Binder design against the flagellar rod protein FlgB

The site on FlgB, a flagellar basal body rod protein from Ahrensia, posed a problem of mixed chemistry. Its largely helical surface set leucine, isoleucine, phenylalanine and methionine side chains alongside glutamine, asparagine and arginine. A binder had to cover the nonpolar groups without stranding the polar ones, which give up their bonds to water when buried.

The target sequence, possibly one domain of the protein, was: METTSIFSIASTNAQWLSARQATVAGNIANANVTTYKALDTASFADTLNDVTNKMELTNVNHLTGTRSIGDVAIESSGKGVSLEAELAKSSQVRSQTELNTAITSSFHRMLLMTVKP

The starting design, a 93-residue minibinder, was: HEEERRRREEENRRRMERIREKMRRYIDRLEEMYGEMSPKLKRLYELYKELIEDILAGDYSPELLENARILLKAMEKTIIEMYRREKEEEANS

Computed backbone of the complex, before any changes:
């Protein structure tokens, strides 16, 4: 790969954010189930690294029985659901989505400036 | 209890500073190339610098800042590639 596209990285970030929102929603929906253990995504950095190096990865997910949402690994915290923690994660997902959009929109505008007079 | 809280706060502070320093290095690296940039590329660099400075002025968690840094690194790489292509075009003209 000669260059890594910022738009490819931003797309992976959007997928990661979607996966994190899904785990938050699932945790909240099961907050009253005393045996339910909260789930979370792997970090974005790890997800991006796994996606970038996918051809070098073995069948780790198949061997370990690891859950995933698309390319995003899902991990158990081993702890019950904390609604306060899940609401904080939901706020962080919103903030990260806004920041990701702002950065990529700025870059789109910058590229349009260099292509056009 | 208080000691663990203090340790966690210090670790976050160090983590934040490392991320911020990397972002500043992206600006510094591009600044070294600034004098040789085309007018359009200079404008792109200035907007990129402003974006980083705005993010550095914000109050973001270490996780959010790290995720932003990853995107900003990709932008730095793209700007460097644009610079190299311009220099190749000048050499071929």
């Amino acid at each position: 790969m000669e260059t890594t596209s910022i738009f490819s990285i931003a797309s992976t970030n959007a997928q990661w954010l979607s996966a994190r929102q899904a785990t938050v929603a699932g945790n909240i929906a099961n907050a009253n189930v005393t045996t339910y253990k909260a789930l979370d995504t792997a970090s974005f950095a790890d997800t991006l690294n796994d996606v970038t190096n996918k051809m070098e990865l073995t069948n780790v997910n198949h061997l370990t029985g690891t859950r995933s949402i698309g390319d995003v690994a899902i991990e158990s915290s081993g702890k019950g659901v904390s609604l306060e923690a899940e609401l904080a994660k939901s706020s962080q997902v919103r903030s990260q989505t806004e920041l990701n959009t702002a950065i990529t929109s700025s870059f789109h505008r910058m590229l349009l400036m260099t292509v056009k007079p | 209890h208080e000691e663990e809280r203090r340790r966690r706060e210090e670790e976050n502070r160090r983590r934040m500073e490392r991320i911020r320093e990397k972002m500043r290095r992206y600006i510094d690296r591009l600044e070294e190339m600034y004098g040789e940039m085309s007018p359009k590329l200079k404008r792109l660099y200035e907007l990129y610098k402003e974006l980083i400075e705005d993010i550095l002025a914000g109050d973001y968690s270490p996780e959010l800042l790290e995720n932003a840094r990853i995107l900003l690194k990709a932008m730095e790489k793209t700007i460097i590639e644009m610079y190299r292509r311009e220099k190749e075009e000048e050499a071929n003209s």

All structures and binding effects described here were computed, and none was measured. The binder faced the target with its second and third helices and the loop between them. Each variant made a single replacement in the template, meaning the best design up to that point, and was compared with it.

Variant 1. Asn67Glu replaced a residue in the binder's third helix that lay against the target's Phe44 and Gln96 and hydrogen-bonded to the latter. The change was predicted to weaken binding greatly, and the starting design remained the template. No reliable bound structure emerged, so the glutamate's contacts were unknown. A plausible reading was that a longer, charged side chain unable to donate a hydrogen bond was a poor substitute for a small neutral amide beside an aromatic ring.

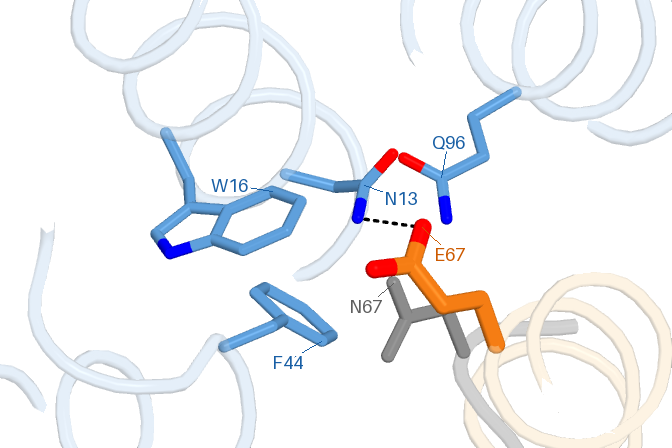
Asn67Glu near the target's Asn13, Trp16, Phe44 and Gln96, with the old side chain in gray, the new one in orange and target residues in blue. Only one of the repeated predictions is pictured each time, with dashes for its possible hydrogen bonds; the text goes by what most predictions agree on, which may be fewer bonds.

Variant 2. Leu64Thr altered a third-helix residue that rested on the target's Ser95 and Gln96. This replacement was predicted to boost binding substantially, and the variant became the template. Threonine touched Gln96 and hydrogen-bonded to it. The binder's Glu63 also gained a hydrogen bond to Gln96, while its Leu44 reached the target's Met113 and its Leu72 reached Ile103. The binder's Asn67 kept its bond to Gln96 but no longer nestled against it, and Ala68 left the target's Leu99. These scattered shifts suggested that removing a bulky side chain from a polar spot let the helices settle better, so the threonine's own hydrogen bond was not necessarily the cause.

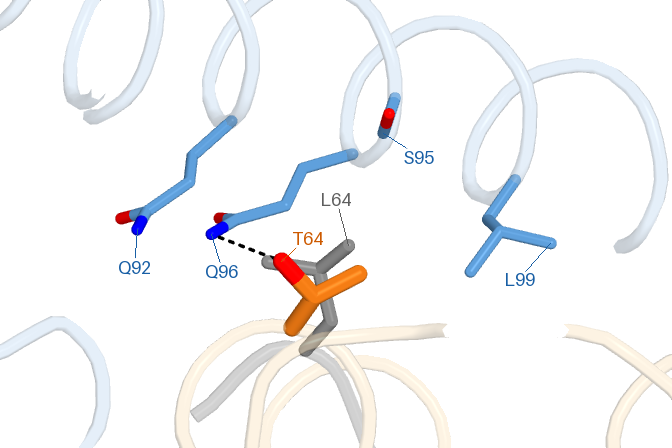
Leu64Thr with the target's Gln92, Ser95, Gln96 and Leu99.

Variant 3. Arg43Lys exchanged one basic residue for another in the second helix, where arginine leaned on the target's Met113. Predicted binding was essentially unchanged, and the template kept arginine. Lysine made the same contact, probably because either residue could offer the methionine a stretch of aliphatic chain.

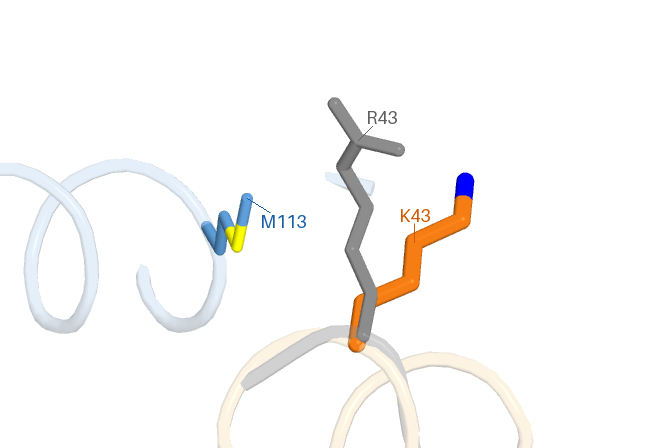
Arg43Lys beside the target's Met113.

Variant 4. Met75Val shortened a third-helix side chain that spanned the target's Ile6, Phe107 and Met110. The variant was expected to bind about as well as the template and was not adopted. Valine held on to Ile6 and Phe107 but fell short of Met110, while the binder's Thr78 picked up Ile6. The patch apparently accepted a smaller nonpolar residue, perhaps because the binder's second helix also covered Met110.

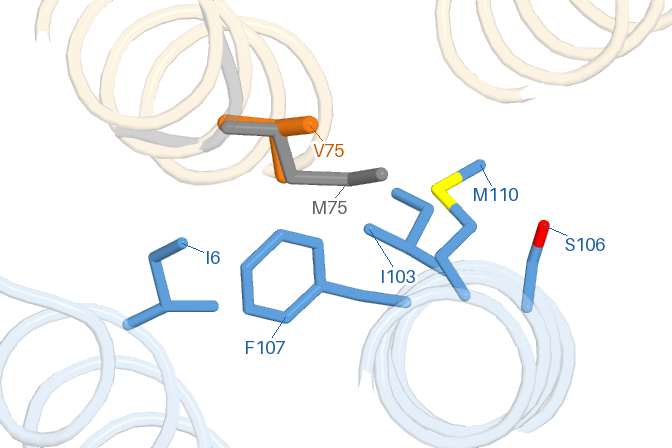
Met75Val among the target's Ile6, Ile103, Ser106, Phe107 and Met110.

Variant 5. Ile79Phe introduced an aromatic ring one turn farther along the third helix, where isoleucine contacted the target's Met110. The prediction showed no real change in binding, so isoleucine stayed. Phenylalanine only grazed Met110, although the binder's Met82 now met that residue and its Met75 reached the target's Ser106. The extra bulk seemed to redistribute contacts without improving the fit.

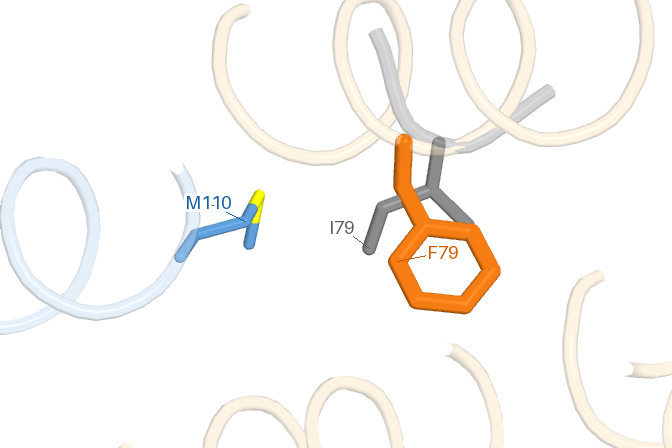
Ile79Phe next to the target's Met110.

Variant 6. Glu81Asn removed a negative charge from a third-helix position that had no persistent contact with the target. Binding was predicted to hold steady, and the replacement was not carried forward. Asparagine found no lasting partner either, as would be expected for a side chain facing mostly solvent.

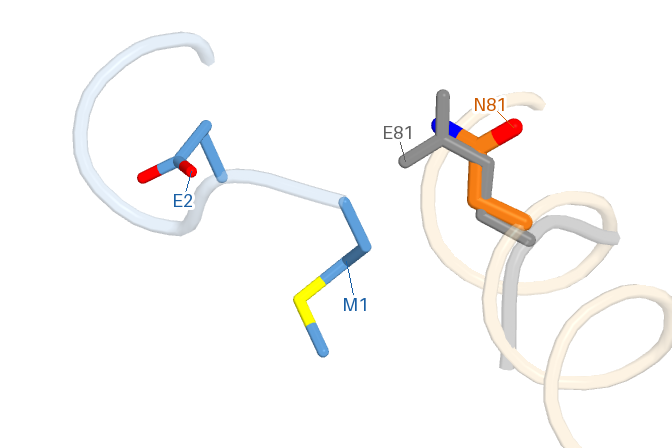
Glu81Asn with the target's Met1 and Glu2.

Variant 7. Lys77Asn took a positive charge off the same helix, at a residue that likewise had no regular partner on the target. This left predicted binding about where it was, and the template stood. Asparagine also stayed clear of the target, which suggested that the lysine's charge had contributed little across the interface.

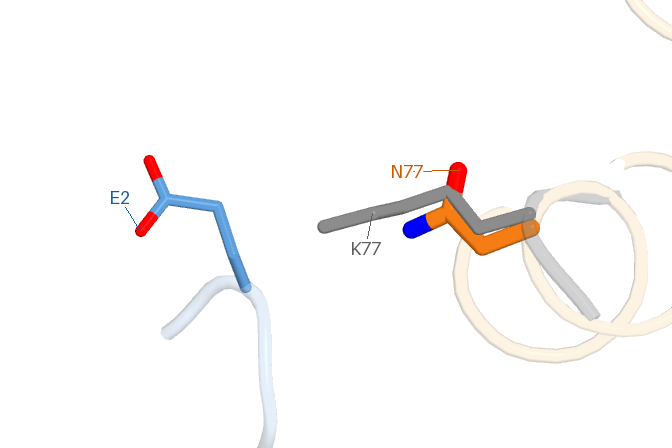
Lys77Asn with the target's Glu2.

Variant 8. Leu72His put an imidazole ring in the third helix where leucine touched the target's Ile103. It was predicted to diminish binding sharply and was discarded. The complex could not be modelled with confidence, leaving the histidine's position uncertain. A rigid, polar ring probably suited the nonpolar surroundings of Ile103 poorly, and it may also have disturbed the packing between the binder's own helices.

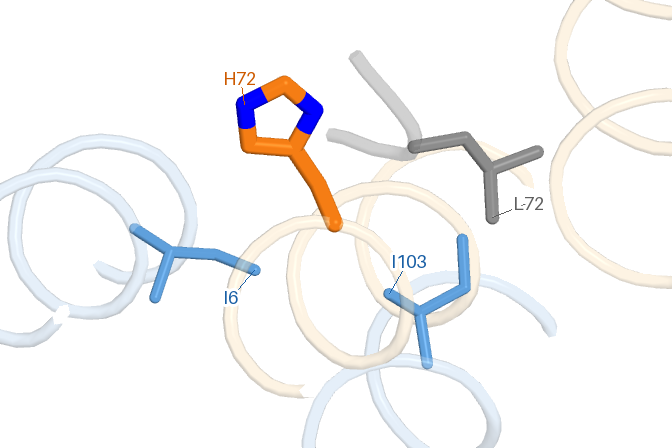
Leu72His laid onto the template's pose, with the target's Ile6 and Ile103.

Variant 9. Asn67Leu substituted a nonpolar side chain of similar size for the asparagine that touched the target's Phe44 and hydrogen-bonded to Gln96. Binding was predicted to weaken markedly, and asparagine was retained. Leucine lay against both target residues but could not form the hydrogen bond. The binder's Glu63 lost its own bond to Gln96, and its Ile70 and Leu72 parted from the target's Ala45 and Ile103, respectively, although Ala68 regained Leu99. Taken with the glutamate result, this implied that the position needed a compact, neutral hydrogen-bonding group.

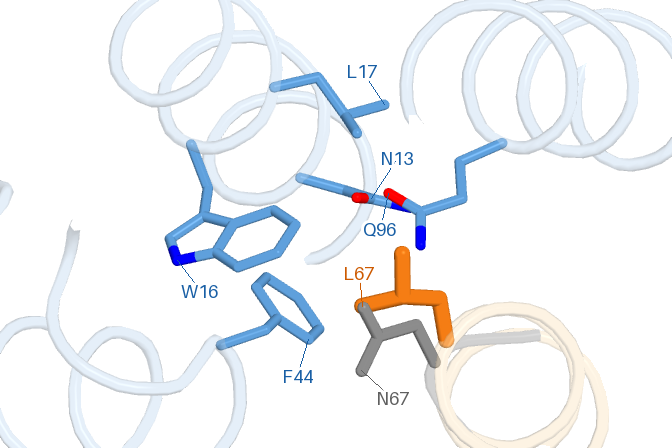
Asn67Leu amid the target's Asn13, Trp16, Leu17, Phe44 and Gln96.

Variant 10. Glu63Trp replaced a residue near the start of the third helix that formed a salt bridge with the target's Arg20 and a hydrogen bond with Gln96. The exchange was predicted to diminish binding by a wide margin, so the template was unchanged. Tryptophan spread across the target's Trp16, Arg20, Gln92 and Gln96, and the binder's Asn67 drew closer to Gln96. However, both of the glutamate's polar interactions disappeared, as did the hydrogen bond from the binder's Thr64. Broad surface contact apparently could not make up for a matched charge and hydrogen bonds in this polar region.

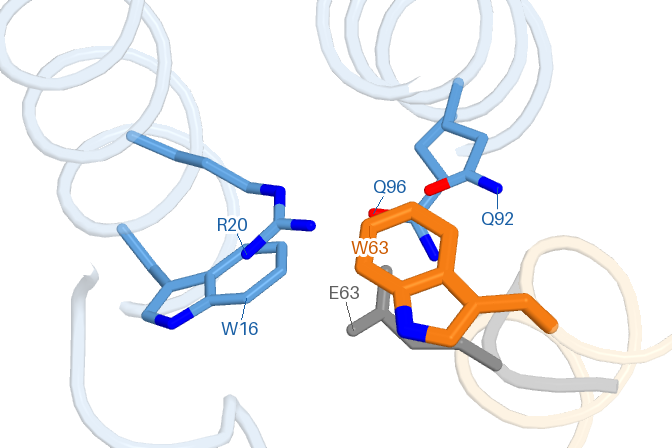
Glu63Trp with the target's Trp16, Arg20, Gln92 and Gln96.

Variant 11. Glu81Arg reversed the charge of a third-helix glutamate that made no sustained contact with the target. No appreciable effect on binding was predicted, and glutamate remained. Arginine reached the target's Glu2, though without a salt bridge, and the binder's distant Lys40 formed a hydrogen bond to the backbone of the target's Lys116. With acidic, neutral and basic residues all performing alike, position 81 appeared to lie outside the working interface.

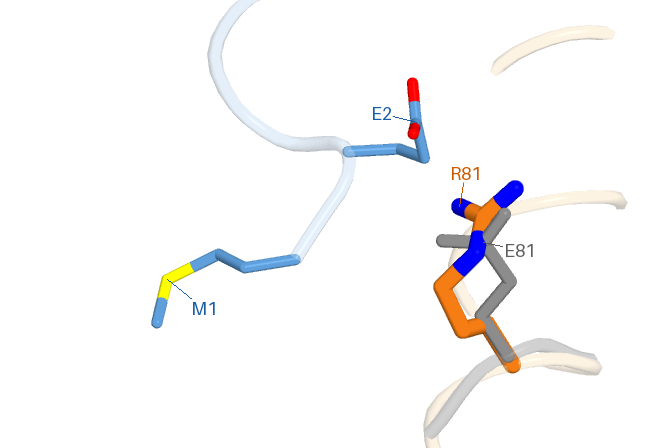
Glu81Arg near the target's Met1 and Glu2.

Variant 12. Leu71Lys placed a charge in the middle of the third helix, where leucine sat among the target's Ile9, Ala10, Asn100 and Ile103. This was predicted to weaken binding, and the variant was set aside. Lysine kept Asn100 and Ile103, touched Ile6 and hydrogen-bonded to the target's Asn13, but it gave up Ile9 and Ala10. The binder's Leu72 also lost Ile103. The flexible chain probably filled part of the pocket, with the new bond too little to repay the poorer fit and the partial burial of a charge.

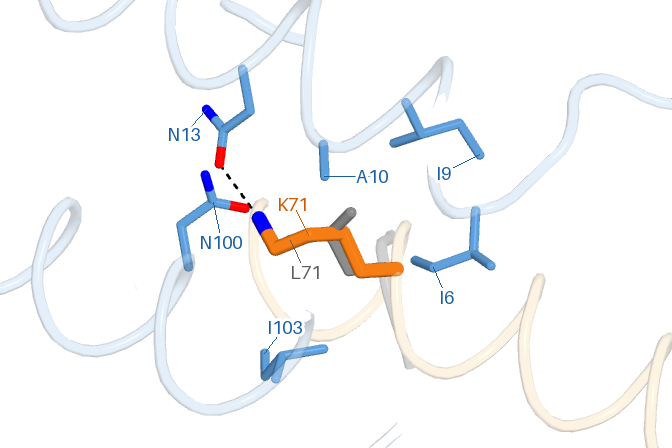
Leu71Lys among the target's Ile6, Ile9, Ala10, Asn13, Asn100 and Ile103.

Variant 13. Thr78Glu changed a small third-helix residue that rested against the target's Phe107. A steep fall in binding strength was predicted, and threonine was kept. The modelling produced no trustworthy arrangement of the two proteins. The likely difficulty was a longer, negatively charged side chain pressed against a nonpolar ring, possibly compounded by repulsion from the target's nearby Glu2.

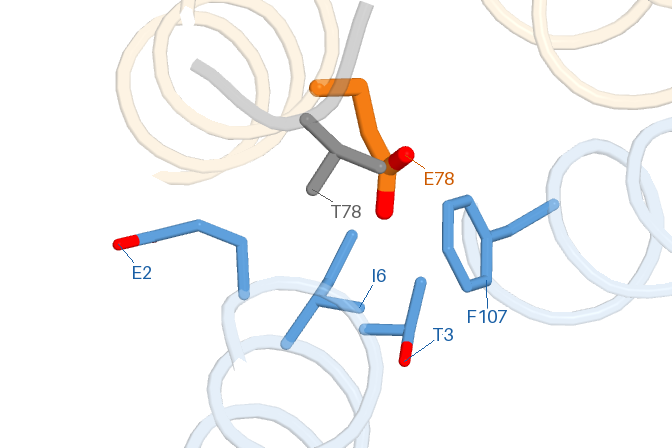
Thr78Glu superimposed on the template's pose, with the target's Glu2, Thr3, Ile6 and Phe107.

Variant 14. Leu71Val trimmed the binder's side chain in the pocket formed by the target's Ile9, Ala10, Asn100 and Ile103, while keeping it nonpolar. The replacement was predicted to weaken binding severely and was not taken up. No dependable binding mode was found, so any explanation was tentative. Valine is shorter than leucine and branches nearer the backbone, and it may have left the pocket unfilled. That it fared worse than lysine suggested that reach mattered here as well as hydrophobicity.

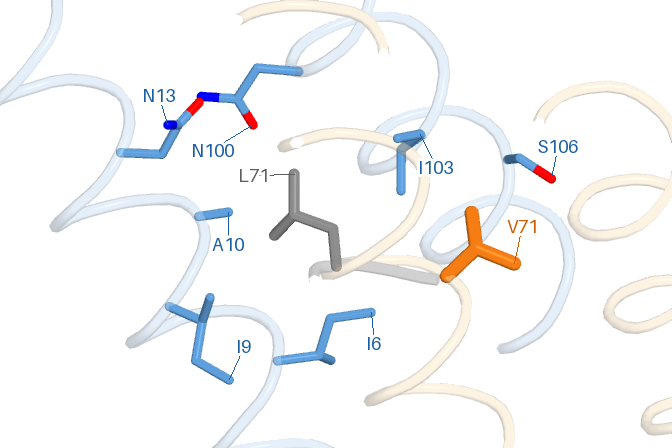
Leu71Val placed on the template's pose, with the target's Ile6, Ile9, Ala10, Asn13, Asn100 and Ile103.

Variant 15. Tyr60Ile altered the loop between the second and third helices, where tyrosine lay over the target's Ser95 and Leu99. The change was predicted to diminish binding, and tyrosine stayed in the template. Isoleucine made no consistent contact with the target, although the binder's Ala68 moved onto Leu99. The long, flat ring had presumably bridged a gap that the shorter, branched side chain could not cross.

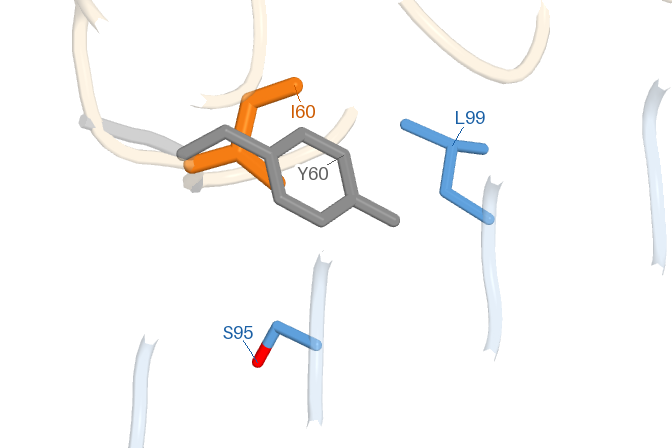
Tyr60Ile with the target's Ser95 and Leu99.

Variant 16. Thr64Ala reduced to a methyl group the binder side chain that touched the target's Gln96 and hydrogen-bonded to it. Predicted binding was much the same, and threonine was retained. Alanine still contacted Gln96 without the hydrogen bond, while the binder's Leu71 lost the target's Asn100 and its Leu72 lost Ile103. The hydroxyl therefore seemed dispensable. Since alanine matched threonine, and threonine had far outperformed leucine, small size was the likeliest requirement at this position.

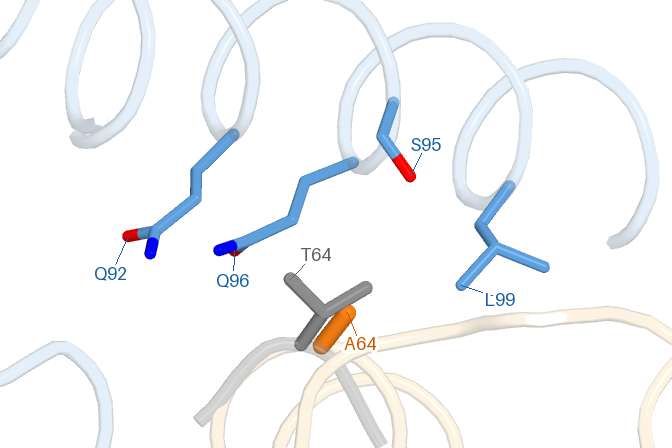
Thr64Ala with the target's Gln92, Ser95, Gln96 and Leu99.

Variant 17. Leu71Tyr enlarged the third-helix residue enclosed by the target's Ile9, Ala10, Asn100 and Ile103. Binding was predicted to be greatly diminished, which left leucine in place. Tyrosine preserved all those contacts, added Asn13 and hydrogen-bonded to Asn100, and the binder's Asn67 and Ile70 gained contact with the target's Gln96 and Ile9, respectively. Yet the binder's Glu63 and Thr64 both lost their hydrogen bonds to Gln96, and Leu72 came away from Ile103. The ring may have been too large for the pocket, shifting the helix at its neighbors' expense. Alongside lysine and valine, it pointed to a narrow tolerance for size and shape.

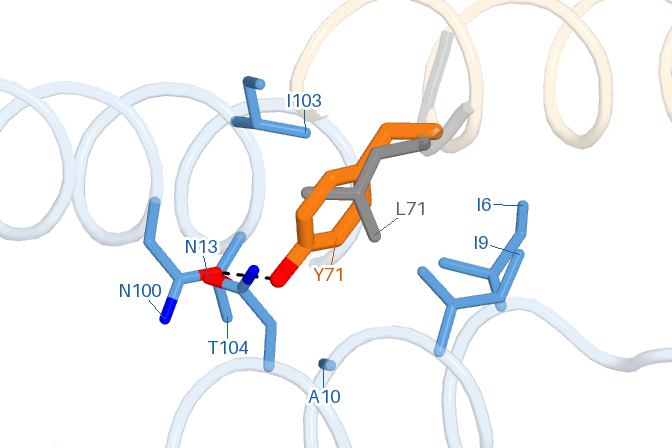
Leu71Tyr among the target's Ile6, Ile9, Ala10, Asn13, Asn100, Ile103 and Thr104.

Variant 18. Leu51Glu brought an acidic group into the second helix, where leucine contacted the target's Ile103. The variant was predicted to bind more weakly and was dropped. Glutamate only brushed Ile103 and Ser106, and the binder's Leu44 and Met75 lost the target's Met113 and Met110, respectively. A carboxylate with no positive partner on this face probably turned toward water and loosened the surrounding nonpolar contacts.

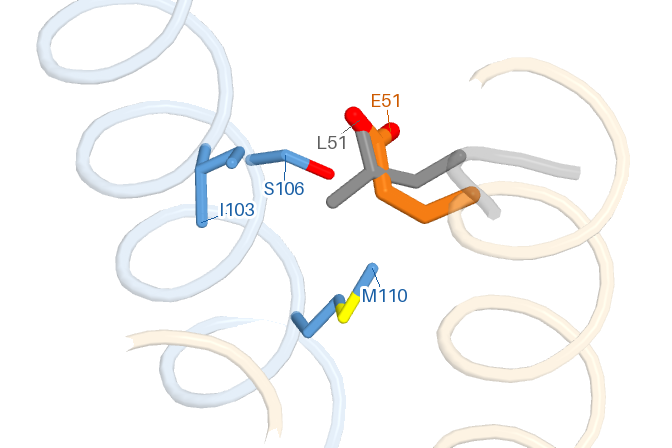
Leu51Glu with the target's Ile103, Ser106 and Met110.

Variant 19. Leu44Ile moved the branch point of a second-helix side chain that lay against the target's Met110, Met113 and Thr114. This replacement was predicted to strengthen binding, and it was carried into the template. Isoleucine kept both methionines and released Thr114. The binder's Lys40 gained contact with Met113 and a hydrogen bond to the backbone of the target's Lys116, while its Tyr48 came to rest on Met110. The new shape may have seated the helix better against the methionines. The backbone bond alone was an unlikely explanation, since it had also appeared with Glu81Arg without a predicted benefit.

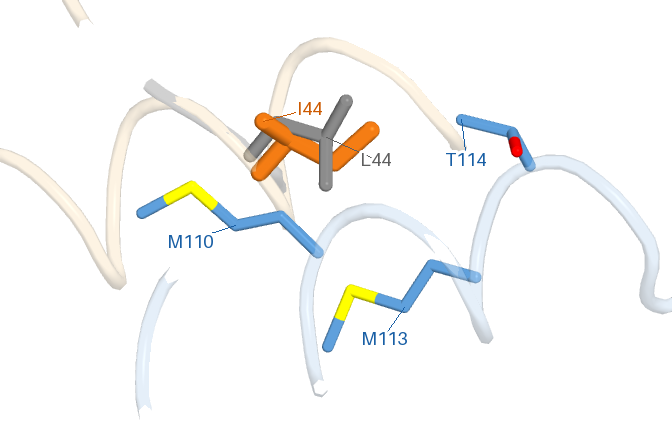
Leu44Ile against the target's Met110, Met113 and Thr114.

The best design overall combined Leu64Thr and Leu44Ile. It was predicted to bind far more strongly than the starting design, and its interface was modelled with confidence. Its sequence was: HEEERRRREEENRRRMERIREKMRRYIDRLEEMYGEMSPKLKRIYELYKELIEDILAGDYSPETLENARILLKAMEKTIIEMYRREKEEEANS

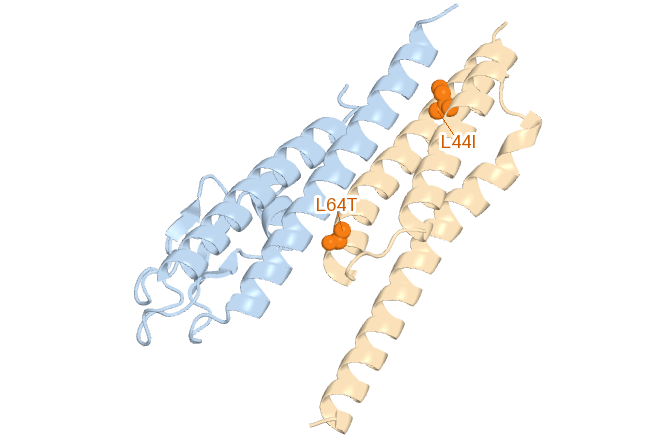
The final complex, with the target in pale blue, the binder in pale orange and the side chains that differ from the starting design as orange spheres.

The predictions favored a binder that treated the polar and nonpolar parts of this site differently. On the polar side, they favored a glutamate at binder position 63 to pair with the target's Arg20, an asparagine at 67 to hydrogen-bond with Gln96, and a small residue, threonine or alanine, at 64. On the nonpolar side, they favored leucine at binder position 71 for the pocket around the target's Ile9, Ala10 and Ile103, leucines at 51 and 72 against Ile103, and isoleucine at 44 against Met110 and Met113. The binder's Tyr60 supplied reach to the target's Leu99, and its small, uncharged Thr78 suited Phe107. Binder positions 43, 75, 77, 79 and 81 tolerated the replacements tried but gained nothing from them. The changes to avoid, by these predictions, were charged or strongly polar groups against the nonpolar face, a shorter or bulkier residue at 71, and large nonpolar side chains at 63, 64 or 67, even where they touched more of the target.